Minibinder design against a DUF2249 domain-containing protein from Betaproteobacteria

Target sequence: MNATTIDRIVVPTVPREQRHATIFARFDALAVGGAFEILNDHDPMPLYFQFDQLRAGQFTWDYLQRGPEEFLVRIGRTRAGAAAGAVENCGDDSTSGCACSGT

Starting binder, 89 residues: SSYILENPRVKELFRLVMRIFIENNGGPPSDMDGPEGNELVLVMAEIARKLSDEEFEEVLRELVRNRKSIRTTEDAIRLLERLLKRLKQ

Folding the sequences together gives this model.
């Protein structure tokens, strides 16, 4: 009986065309502070760079096992990049035409 | 973790090559999910480590110039390896 979930994707069992979508959907479903694991038969370095490109500042990446035949990575969700909303712009209260250049 | 993963030159190269794949194929080629994906990252790391700023900028320009010939991960590897050999005389 597993009262605690093992949130793990065994990547080689996922059809190649579905891997990107499957992994990113799982990430996007995480609560902040949550994590899941991927298990792969080779070092998933290209996936890291995709996360860095598409979810910069929002994730953690930790090798739990680093080969030689199995690579287990824990991918966690943070909100490091999501809280940067207070730019010099006045926001969208008038929305139609943010008047930040006049304010 | 790995210094390769945090290297800004590797990130820049990967971003450019991925943009080329999207332009040519609508997305990354299927061999990105195989061993070729790691091979690509390792070649990018060699370029990031060995080349001067000017040589690195030349690699970026050559990727754009030759973008139409880059459809698979193996295509990108071959071009980058050739550029690395040529520029590191």
């Amino acid at each position: 009986m597993n009262a605690t979930t093992i949130d793990r994707i065994v990547v080689p069992t996922v059809p190649r065309e579905q891997r990107h979508a499957t992994i990113f959907a799982r990430f996007d479903a995480l609560a902040v502070g949550g994590a899941f694991e991927i298990l792969n038969d080779h070092d998933p370095m290209p996936l890291y760079f995709q996360f860095d490109q598409l979810r910069a500042g929002q994730f953690t990446w930790d090798y739990l096992q680093r080969g030689p035949e199995e690579f287990l990575v824990r991918i966690g969700r943070t909100r490091a990049g999501a809280a940067a909303g207070a730019v010099e712009n006045c926001g969208d209260d008038s929305t139609s035409g943010c008047a930040c250049s006049g304010t | 973790s790995s210094y390769i993963l945090e290297n800004p030159r590797v990130k820049e190269l990967f971003r450019l090559v991925m943009r080329i794949f999207i332009e040519n194929n609508g997305g990354p080629p299927s061999d990105m999910d195989g061993p070729e994906g790691n091979e690509l990252v390792l070649v990018m790391a060699e370029i990031a480590r060995k080349l001067s700023d000017e040589e690195f900028e030349e690699v970026l320009r050559e990727l754009v110039r030759n973008r139409k010939s880059i459809r698979t991960t193996e295509d990108a590897i071959r071009l980058l390896e050739r550029l690395l050999k040529r520029l590191k005389q």

The site centers on a helical stretch of the target, M45 to Q53. Binder residues I4, L5, V10, K11, F14 and V41 gather around target F49, and a binder loop passes target P46 and H42. All structures and effects here come from computation, not experiment. Each design is made from, and compared with, the best one so far, called the working design.

1. F to L at position 14, in the binder's first helix, is predicted to reduce affinity sharply. F14 lies against target P46, F49 and Q50, whereas the leucine variant yields no reliable bound structure. The broad aromatic ring probably fills this surface in a way the smaller leucine cannot.

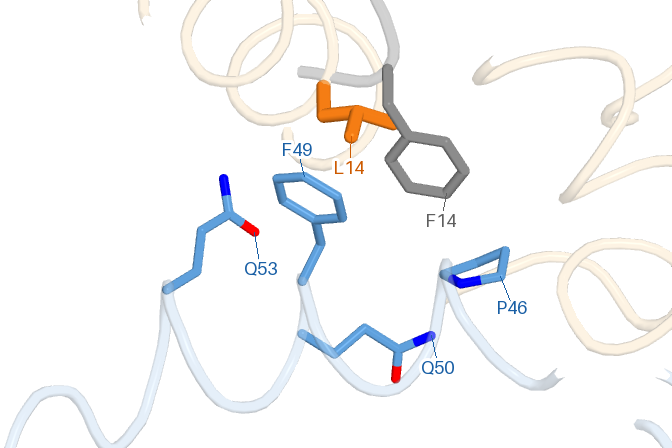
F to L at position 14 near target P46, F49 and Q50, with the old side chain gray, the new orange and target residues blue. The close-ups each come from a single predicted structure, whose polar contacts are dashed; a bond that most other predictions lack is treated as absent in the text.

2. Under S to G at position 52, predicted binding is essentially unaffected. Neither residue makes lasting contact with the target from this binder loop, which likely explains the indifference. Serine stays.

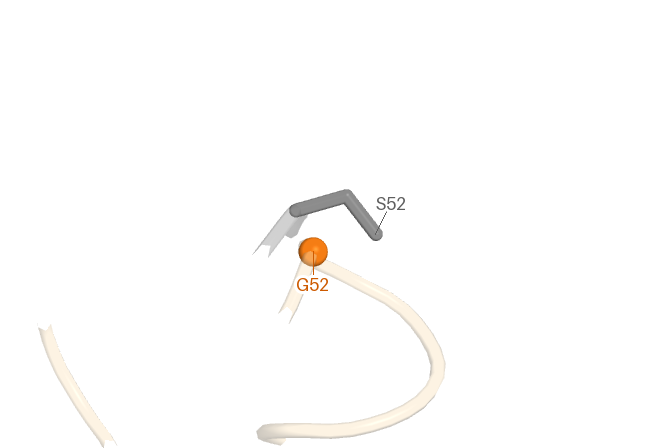
S to G at position 52, with no target residue near enough to draw.

3. The variant with V to Q at position 41, modelled with the target, is seemingly a far weaker binder. From the second helix, V41 touches target M45, P46 and F49; with glutamine, no dependable binding arrangement emerges. A polar amide is presumably ill suited to so hydrophobic a patch.

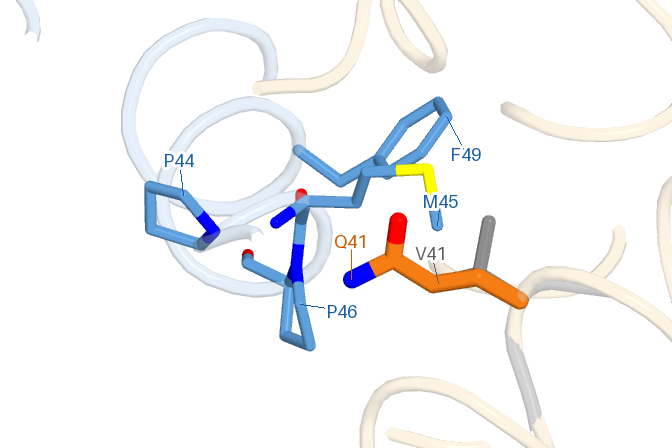
V to Q at position 41, overlaid on the working design beside target M45, P46 and F49.

4. As for D to W at position 33, the binder is predicted to end up binding better. The loop aspartate offers only a backbone hydrogen bond to target H42, while tryptophan spreads across target V11, R16, R19, H20 and I23. Its large ring can cover both hydrophobic side chains and the nonpolar stems of arginines, apparently adding a second anchor. This becomes the working design.

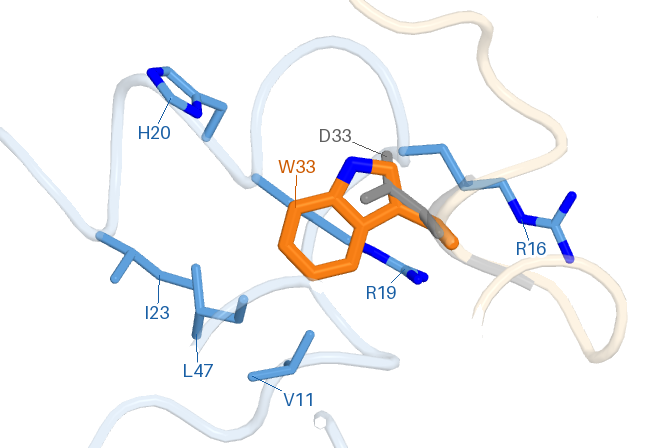
D to W at position 33, shown in the new pose among target V11, R16, R19, H20 and I23.

5. Combining L to I at position 5, F to L at 14 and E to P at 23 is expected to lower affinity greatly. No trustworthy complex forms in the model. Binder L5 normally meets target M45, Y48 and F49, while binder E23 has no regular partner. Leucine at 14 is damaging alone in design 1 and could account for the loss, so the other mutations cannot be judged.

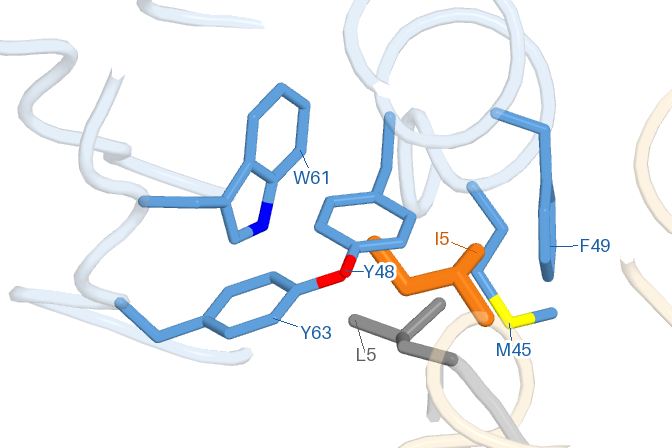
L to I at position 5, overlaid on the working design near target M45, Y48 and F49.

6. With W to Q at position 33, computed binding is worse. Glutamine still touches target R16 and R19 and makes a backbone hydrogen bond to the latter, but gives up target V11, H20 and I23. The hydrogen bond seems a poor trade for that nonpolar coverage, and tryptophan stays.

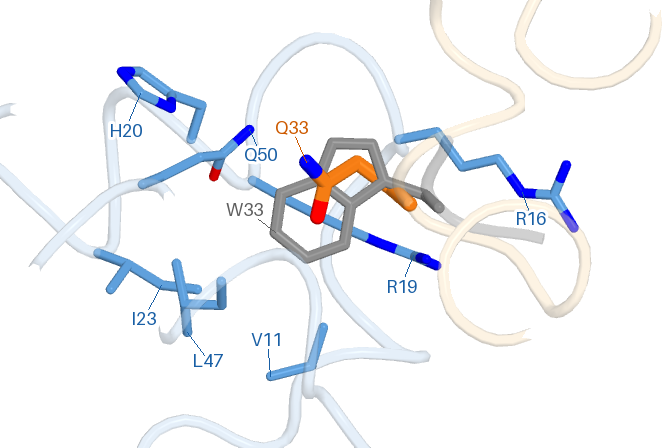
W to Q at position 33, facing target V11, R16, R19, H20 and I23.

7. The variant carrying I to T at position 4, V to A at 10 and N to E at 38 looks much weaker in the model. Binder V10 rests on target F49, which alanine only grazes. Positions 4 and 38 make marginal contact before and after, though E38 brings a negative charge near target D43. Thinner packing and repulsion are both plausible causes, and this design cannot separate them.

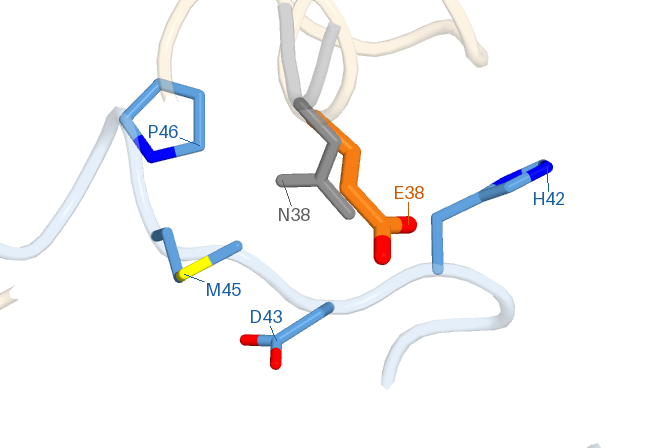
N to E at position 38, beside target H42, D43, M45 and P46.

8. After G to E at position 34, the binder is expected to bind worse. Glycine only brushes target R16; glutamate leans on it, forms a salt bridge with it and adds a backbone hydrogen bond to target H42. However, binder W33 loses target H20. Glycine's flexibility may help the loop seat the tryptophan, which could outweigh the new polar contacts.

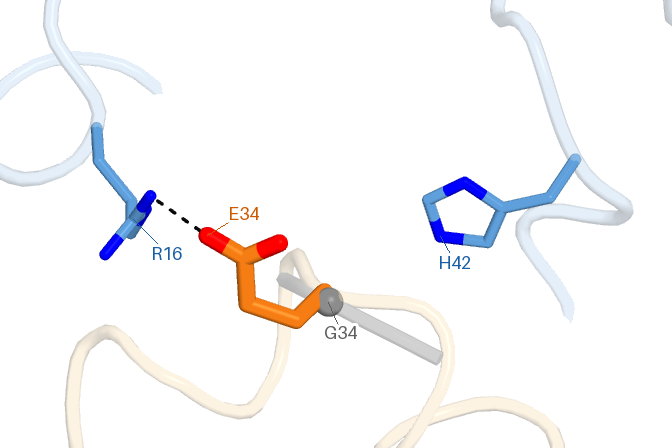
G to E at position 34, with target R16 and H42.

9. N to K at position 38, in the second helix, is an affinity-reducing mutation in the prediction. Asparagine skims target H42, D43, M45 and P46. Lysine presses more closely on D43 and M45, but forms no salt bridge, and binder W33 again loses target H20. The longer side chain may disturb the neighboring loop, so N38 remains.

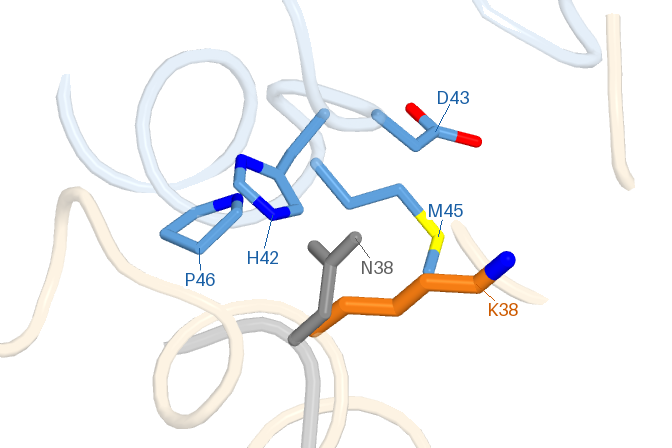
N to K at position 38, next to target H42, D43, M45 and P46.

10. Under L to V at position 5, modelled binding is far worse. Valine keeps target Y48 and F49 and gains a backbone hydrogen bond to Y48, but no longer reaches M45. This loop position appears to need a side chain long enough to span all three.

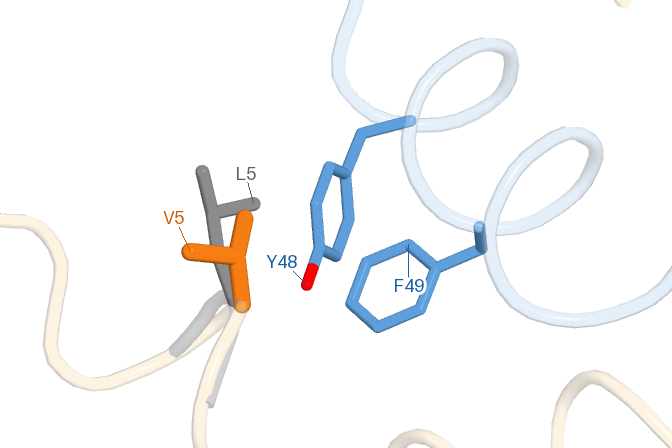
L to V at position 5, shown in the new pose with target Y48 and F49.

11. The variant with S to E at position 1, V to L at 10 and S to E at 30 comes out as a much weaker predicted binder. Position 1 stays clear of the target, and leucine contacts target F49 as valine does. Binder E30 lies against target R16, which serine hardly reaches, but also approaches the like-charged target E17. Binder N38 gains target M45, while W33 loses H20. Repulsion may contribute, though no mutation is isolated.

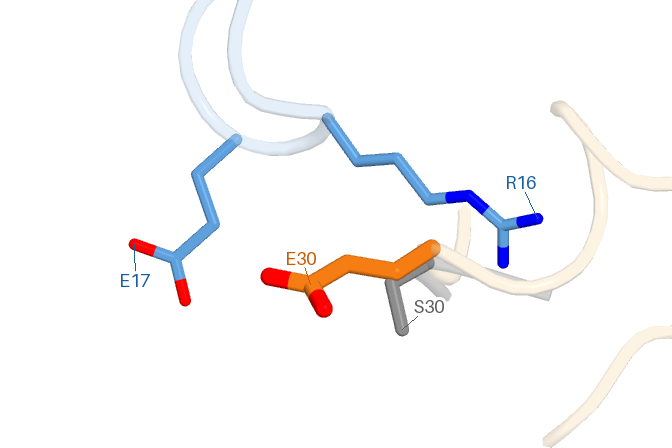
S to E at position 30, near target R16 and E17.

12. As for F to M at position 14, E to V at 23 and V to E at 41, computed binding ends up far worse. The binder shifts on the target. Binder M14 contacts target M45, P46 and F49 but drops Q50, E41 only skirts target D43 and P46, and position 23 stays out of contact. Binder R15 picks up a salt bridge to target D52 as K11 loses its own, and V10 leaves target F49. Designs 1 and 3 make both 14 and 41 suspects.

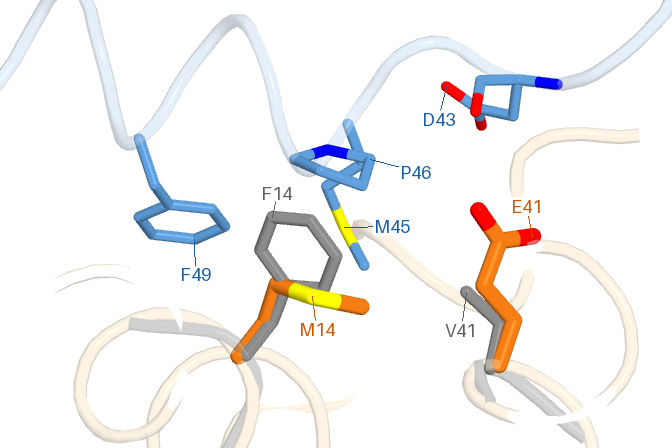
F to M at position 14 and V to E at 41, shown in the new pose with target D43, M45, P46 and F49.

13. Together, L to A at position 16, R to D at 19 and W to M at 33 are predicted to be roughly affinity-neutral. Binder position 16 makes no contact either way. Of tryptophan's partners, methionine keeps only target R19, adding a backbone hydrogen bond. Meanwhile binder D19 gains a hydrogen bond to target Q53, and binder P28, S30 and E36 engage target H20, E17 and R16, respectively. These gains may offset the missing ring, but the working design is unchanged.

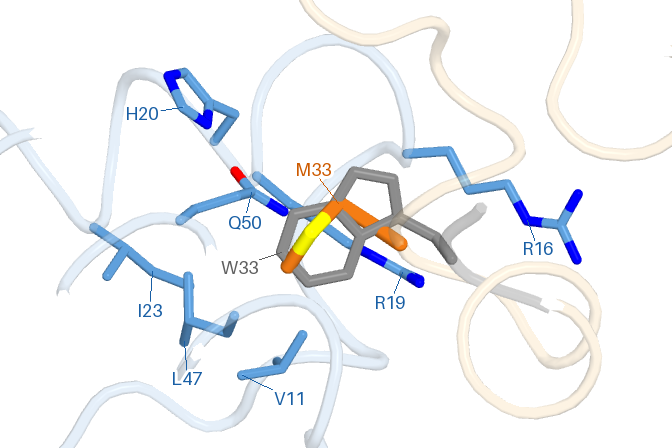
W to M at position 33, among target V11, R16, R19, H20 and I23.

14. With S to D at position 2, V to I at 10 and R to N at 19, predicted binding is better. Binder D2 turns a glancing contact with target R66 into a salt bridge, and I10 keeps the packing against target F49. Binder N19 hydrogen-bonds to target Q53, where arginine has no steady partner. Binder P28 and N38 also settle against target H20 and M45. The credit cannot be divided, and all three mutations enter the working design.

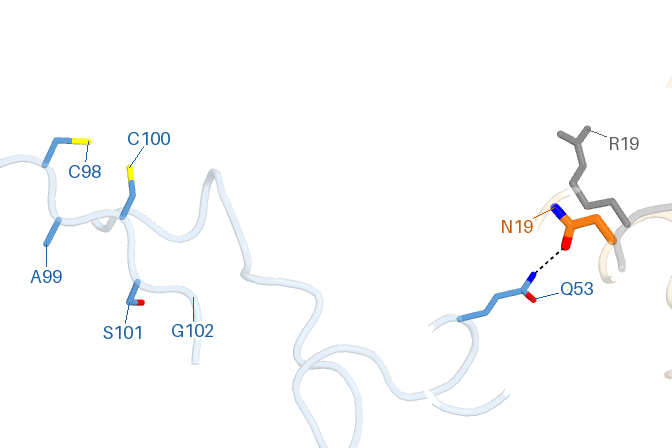
R to N at position 19, with target Q53 and the segment from C98 to G102.

15. The variant with K to I at position 11 is, in the model, a much weaker binder. Lysine lays its stem on target F49 and pairs its charge with target D52, whereas isoleucine keeps only F49. Binder I4 and P28 also lose target F49 and H20, respectively. The salt bridge likely helps hold the first helix in place.

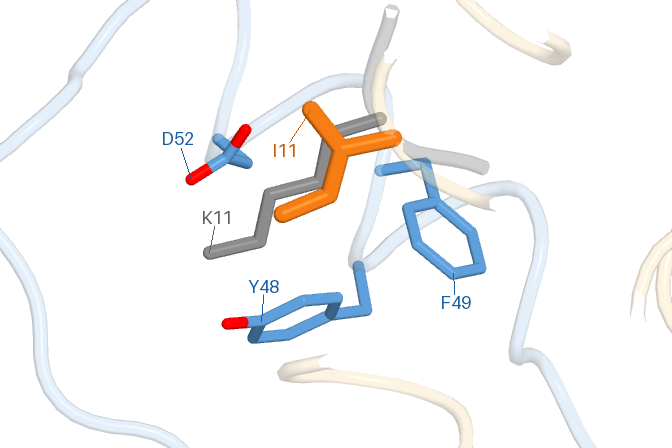
K to I at position 11, beside target Y48, F49 and D52.

16. After L to F at position 5, the binder is expected to bind about as well as before. Phenylalanine retains target M45, Y48 and F49 and extends to W61 and Y63 on a target strand. The contacts do not explain why this extra reach brings no gain. Leucine stays.

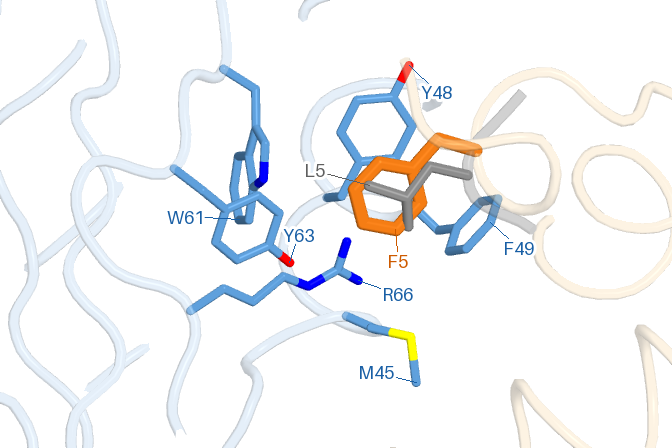
L to F at position 5, with target M45, Y48, F49, W61 and Y63.

The best overall is design 14, with a confidently modelled interface and far better predicted binding than the start. It carries S to D at position 2, V to I at 10, R to N at 19 and D to W at 33.

Final binder: SDYILENPRIKELFRLVMNIFIENNGGPPSDMWGPEGNELVLVMAEIARKLSDEEFEEVLRELVRNRKSIRTTEDAIRLLERLLKRLKQ

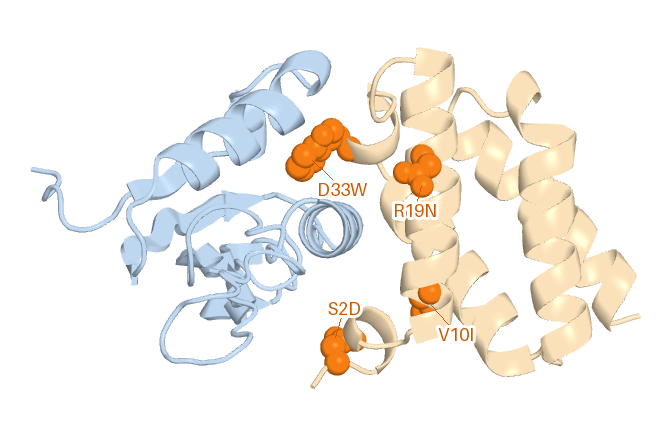
The final complex, with the target pale blue, the binder pale orange and side chains differing from the start as orange spheres.

The predictions favor a hydrophobic core around target M45, P46 and F49, supplied by phenylalanine at binder position 14, valine at 41 and leucine or phenylalanine at 5. Lysine at 11 completes it by pairing with target D52. Tryptophan at 33 provides a second anchor near target V11, R16, R19 and I23, with methionine matching it only alongside other mutations. Binder D2 facing target R66, I10 on target F49 and N19 facing target Q53 are supported as a group.

The models argue against shrinking binder positions 5 or 14, making 41 polar, removing the charge at 11, or placing glutamate at 34 or lysine at 38. Acidic residues near target E17 or D43 are suspect, though tested only in combination. Extra contacts often fail to improve predicted binding, so the safest additions are those that leave the core and the tryptophan loop undisturbed.